# A minibinder against PII uridylyl-transferase

The target is PII uridylyl-transferase from Cyanophyceae, or possibly one domain of it.

Target sequence: MNELYLNHPTFGLLYSLCQVDENQALFTTLYAQRLFFRVYFRPPDNSGDPAAMEELVFDPISRNEARQLIEEQMRLLRRAARQDELEQLQLIYKQTFS

Starting binder: GEESFKSALLEEFRENGAEDKGEDFLSRYRDSFSKFFESLEKKGLSSDSSEYKIELSAHLLMQMGLYLSKHDDDKVEEVIIKFFRKHFRIQ

Folding the sequences together gives this model.
Amino acid sequence: MNELYLNHPTFGLLYSLCQVDENQALFTTLYAQRLFFRVYFRPPDNSGDPAAMEELVFDPISRNEARQLIEEQMRLLRRAARQDELEQLQLIYKQTFS
Amino acid sequence: GEESFKSALLEEFRENGAEDKGEDFLSRYRDSFSKFFESLEKKGLSSDSSEYKIELSAHLLMQMGLYLSKHDDDKVEEVIIKFFRKHFRIQ
Repeated sequence: MNELYLNHPTFGLLYSLCQVDENQALFTTLYAQRLFFRVYFRPPDNSGDPAAMEELVFDPISRNEARQLIEEQMRLLRRAARQDELEQLQLIYKQTFS
Repeated sequence: GEESFKSALLEEFRENGAEDKGEDFLSRYRDSFSKFFESLEKKGLSSDSSEYKIELSAHLLMQMGLYLSKHDDDKVEEVIIKFFRKHFRIQ
């Protein structure tokens, strides 16, 4: 999941807060930041239909769940000594949850 | 329809010990939900269709976000997300 923004037909523009793993990222609504989504690709089944290339799943999660996910990612970046990325995520955390 | 949705949502709140909070949520957004269900009827959508469920679930989450921006209540958030996972997340 490499998108910084997603356009949801109902919720408008969603902003990526962090990558959770290879196929999942945490997104929030751009302005109100009251809705949080774990967004992931559901792999297409073995249908061979090229129109079924992409299926995004928007799984709503609570504010507390979102905070815990970002805190875990900050711990991972700290252990990996990825200081610049950690500082960027710390700013996102402060702007999202303070 | 509308009354079935409201009854199911209130039951989720009751099961989580928060019926009064569910009643407050629904009363605050009664007009918004009424207009929403009217729009679904104008579209002729069946309550069993995927489109109906997608639109209803999105509207519920939008109203939850608005409610939480004013009331910051973790219990309301918890219950509505449980309801969403039970009724709208198709396996």

All structures and effects described here come from computation, not from experiment.

## Helix 4 and the loop that follows

The first variant carries D74N, in helix 4 of the binder, where the aspartate only grazes target N64. The result is a predicted loss, and the starting design remains the parent, the best design so far on which each variant is built. The variant has no reliable bound model. The negative charge may matter, but so faint a contact does not explain the effect.

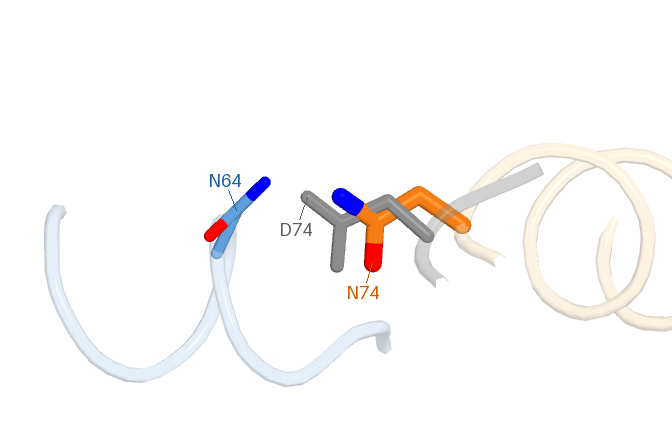
D74N beside target N64, with the old side chain gray, the new one orange and target residues blue. In every panel, a dashed line is a polar contact in that particular model; the discussion ignores those that don't recur across predictions.

R89E changes a loop arginine that forms a salt bridge with target D59. It is predicted to impair binding severely, and the binder can no longer be placed with confidence. Reversing the charge probably turns an attraction into a repulsion between two carboxylates.

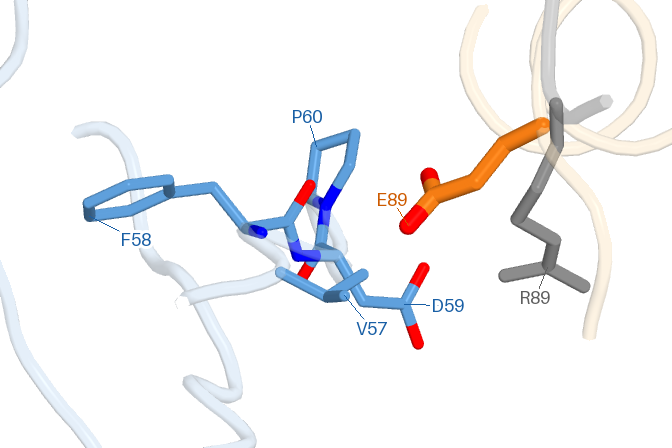
R89E with target V57, F58, D59 and P60.

F84V shrinks a helix 4 side chain that rests on target P60. Predicted binding is essentially unchanged, and the parent is kept. Valine still meets P60. Binder R89 loses its salt bridge to target D59, while binder I90 gains packing against target F11 and F58 and a backbone hydrogen bond with the latter, so the changes may offset one another.

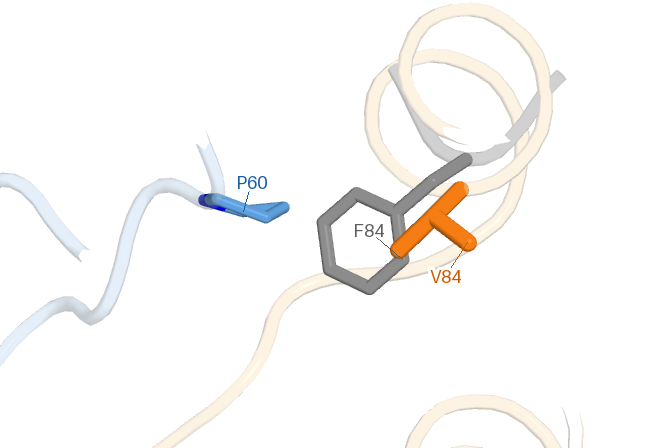
F84V next to target P60.

## The face formed by helices 3 and 4

L61W/E77H alters both helices. Binder L61 lies against target F11 and P60, while binder E77 contacts target S62 and hydrogen-bonds to the backbone of R63. This variant is a much poorer predicted binder, with no dependable docked structure. Tryptophan may crowd the leucine's site, and histidine may be a poor stand-in for a carboxylate, but their effects cannot be separated.

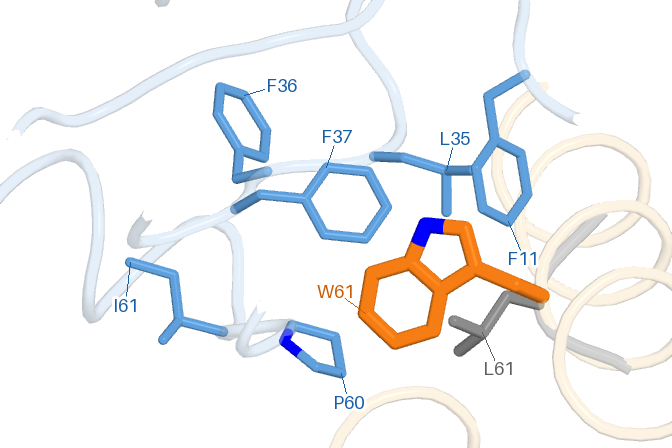
L61W, laid onto the parent's pose, with target F11, L35, F36, F37, P60 and I61.

L68E puts an acid in helix 3 where leucine brushes target R34. The substitution is computed to be unfavorable. No trustworthy complex emerges, leaving the cause open, although a nearby arginine is evidently not enough to make an added acid useful.

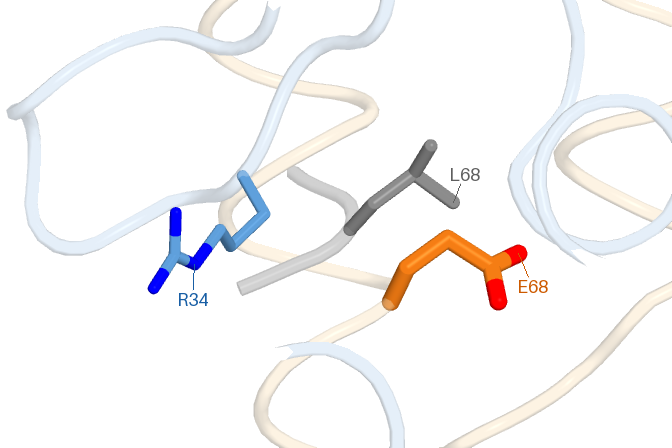
L68E near target R34.

D72E/E77Y lengthens a loop aspartate that is salt-bridged to target R34 and replaces the glutamate beside target S62 and R63. A large predicted loss follows, and the binding mode is uncertain. The longer acid could misalign the salt bridge, or the tyrosine ring could be too bulky to sit by the target backbone.

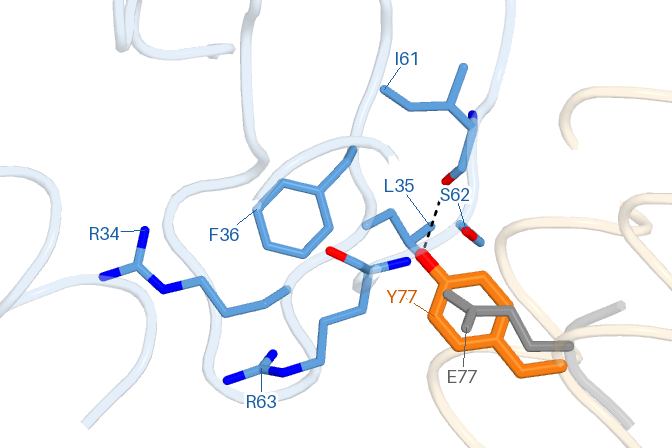
E77Y with target R34, L35, F36, I61, S62 and R63.

In A58I/M64Y, both substitutions fall in helix 3, where the alanine sits against target T10 and F11 and the methionine lightly touches target L35. The pair is computed to be strongly unfavorable and yields no convincing bound arrangement. Both new side chains are bulkier, so crowding at either site is plausible.

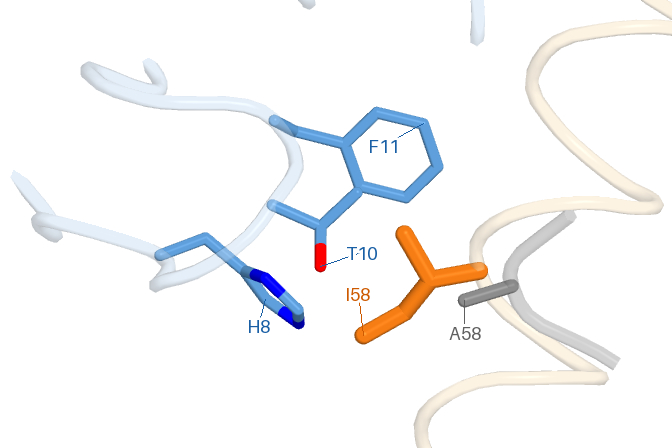
A58I with target H8, T10 and F11.

L61R changes only the leucine that contacts target F11 and P60. The predicted loss is large, and the binder's placement becomes unreliable. Those two rings offer a nonpolar surface, which probably cannot repay the cost of stripping water from a charged group.

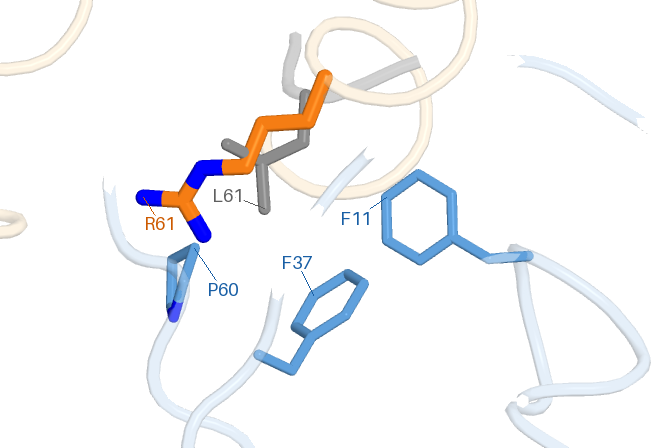
L61R with target F11, F37 and P60.

L61D/F84Y replaces the same leucine and adds a hydroxyl to the binder's phenylalanine on target P60. Together they are predicted to impair binding greatly, with no well-defined complex. By analogy with L61R, charge at position 61 is the likely cause, though this variant does not isolate it.

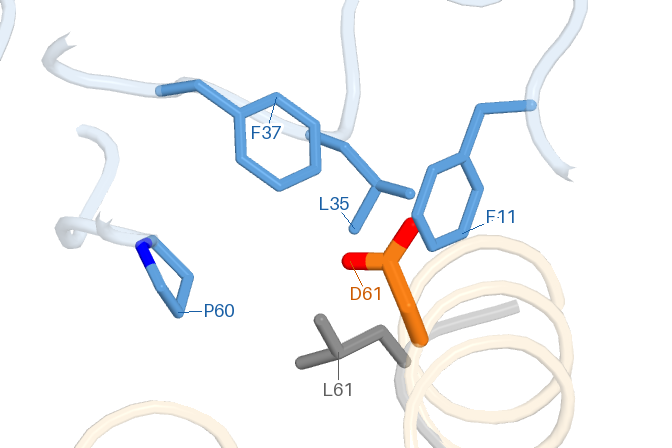
L61D, laid onto the parent's pose, with target F11, L35, F37 and P60.

I81N/R89H removes a helix 4 isoleucine that lies on target I61 and S62, along with the arginine paired with target D59. The variant is a far poorer predicted binder and cannot be docked with confidence. Asparagine presumably gives up nonpolar packing, while histidine, shorter than arginine and mostly neutral, is unlikely to sustain the salt bridge. Either could account for the loss.

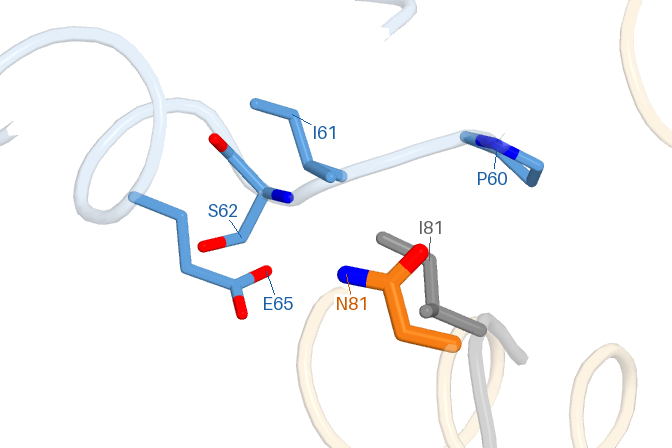
I81N, laid onto the parent's pose, with target P60, I61, S62 and E65.

## The contacts around target R63 and T10

S69E/E77D replaces a helix 3 serine in marginal contact with target R34 and shortens the glutamate at target S62 and R63. This brings a large predicted gain, and the variant becomes the parent. Binder D77 keeps both the packing on S62 and the hydrogen bond to the R63 backbone, binder E69 only skims target A32 and Q33, and binder E78 gains a hydrogen bond to target N64. The shorter acid may let helix 4 settle more closely, but neither substitution can be credited alone.

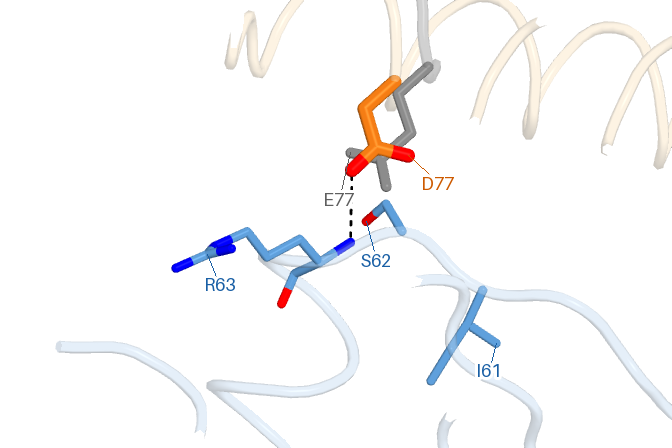
E77D with target I61, S62 and R63.

A58D introduces a carboxylate in helix 3, where the alanine of the new parent rests on target T10. It is predicted to improve binding and is carried forward. Aspartate hydrogen-bonds to T10 and packs against both T10 and F11. A short polar side chain seems able to engage the threonine without crowding the site.

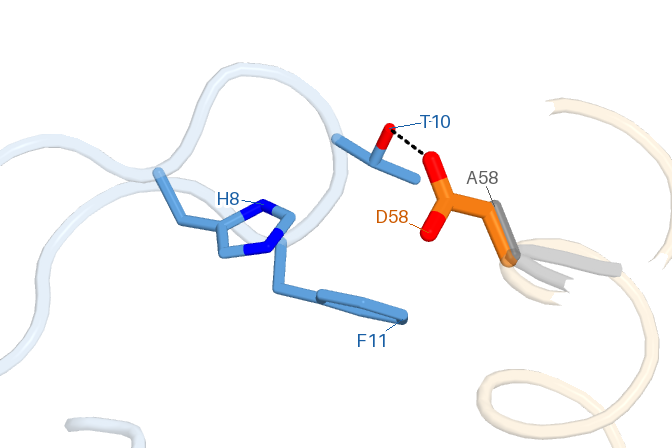
A58D with target H8, T10 and F11.

D72G removes a loop side chain that, in this parent, makes only glancing contact with target R63. The variant is a poorer predicted binder. Glycine has no persistent contact with the target, but the direct interaction lost is too slight to explain much. A more flexible loop or the missing negative charge may be responsible.

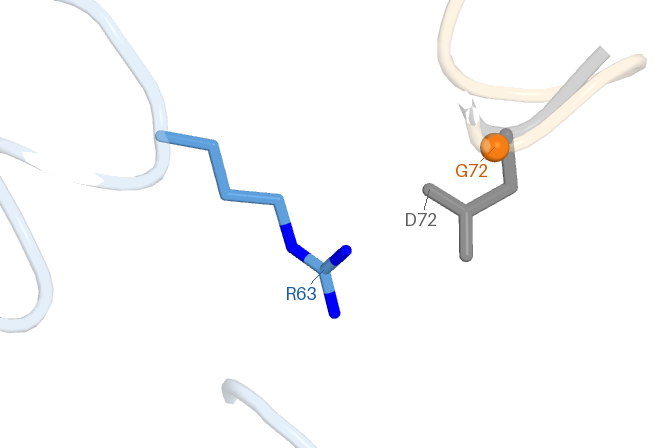
D72G near target R63.

D74Y/R85H changes two helix 4 residues: the aspartate at the fringe of target R63 and N64, and the arginine salt-bridged to target E65. The combination is computed to be unfavorable. Tyrosine now leans on R63, and histidine hydrogen-bonds to target D59 and the backbone of P60. These contacts may not make up for the lost salt bridge, or for removing an acid whose replacement in D74N is also a predicted loss.

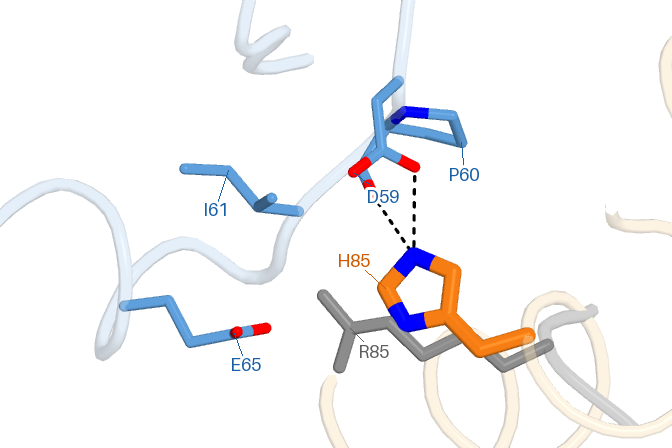
R85H with target D59, P60, I61 and E65.

D58H/G65L exchanges the aspartate bonded to target T10 and a helix 3 glycine that just reaches target Q33 and L35. The outcome is a predicted loss, so the parent stands. Histidine retains the aspartate's contacts, and leucine packs against target R34. Binder L61 and M62 also gain packing on target L35 and T10 respectively, and binder D72 forms a salt bridge with R34. The contacts do not explain the result, a reminder that a busier interface need not be a more favorable one.

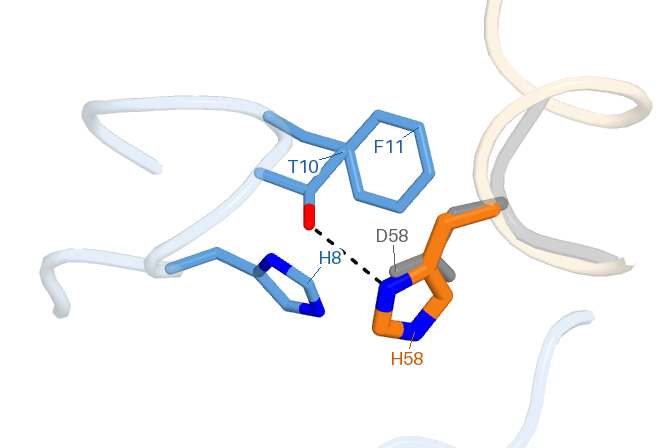
D58H with target H8, T10 and F11.

## Helix 4 beside target P60

F84Y/F88L alters two phenylalanines of helix 4, the first lying on target P60 and the second making no lasting contact with the target. This variant is a better predicted binder, and both substitutions are kept. Tyrosine still covers P60 and leucine remains out of steady contact, so the contacts offer no clear reason. A more polar ring edge or altered packing within the binder could contribute. The result shows that Y84 can be accommodated, which supports the suspicion that L61D drives the loss in L61D/F84Y.

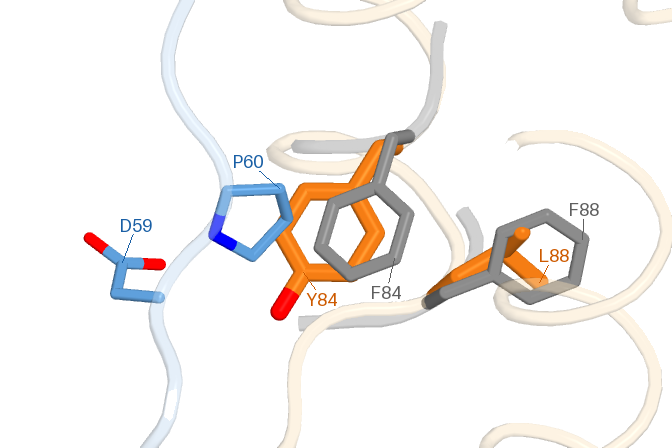
F84Y/F88L with target D59 and P60.

## The interface as a whole

The best design carries A58D/S69E/E77D/F84Y/F88L. It is a far better predicted binder than the starting design, and its interface is modelled with confidence.

Final binder: GEESFKSALLEEFRENGAEDKGEDFLSRYRDSFSKFFESLEKKGLSSDSSEYKIELSDHLLMQMGLYLEKHDDDKVDEVIIKFYRKHLRIQ

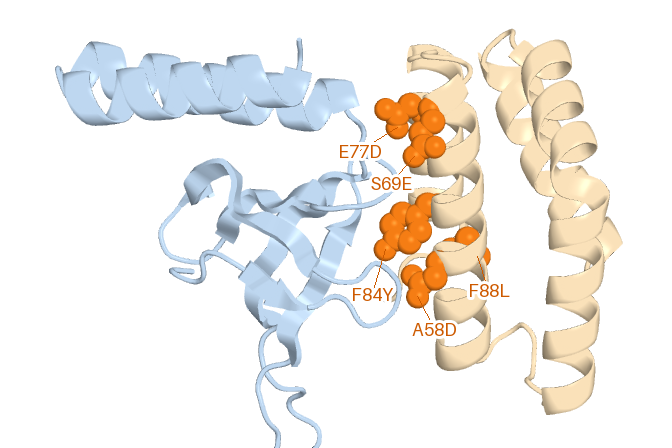
The final complex, with the target pale blue, the binder pale orange and the side chains that differ from the start as orange spheres.

The predictions favor a largely nonpolar center over target F11, P60 and I61, supplied by binder L61, M62, I81 and Y84. Leucine at 61 and isoleucine at 81 are best retained, although the evidence for 81 comes from a paired substitution. Position 84 is more permissive, since valine, phenylalanine and tyrosine all reach P60.

Around this center, the models favor short acids on the binder: D58 hydrogen-bonded to target T10, D74 to target N64, and D77 to the backbone of target R63. Binder E78 adds to the bonding with N64, and binder L66 rests on target Q33. The target's acids D59 and E65 are matched by binder arginines R89 and R85. Support for E69 with D77, and for Y84 with L88, applies to each as a pair.

The clearest things to avoid, by these predictions, are a charge at binder position 61 and a charge reversal at 89. Removing the acid at 72 or 74, or adding one at 68, is also disfavored, even though these residues have little direct contact in the parents concerned. Aromatic rings at 77, isoleucine or histidine at 58 and histidine in place of either arginine occur only in paired variants with predicted losses, and call for caution on that weaker evidence.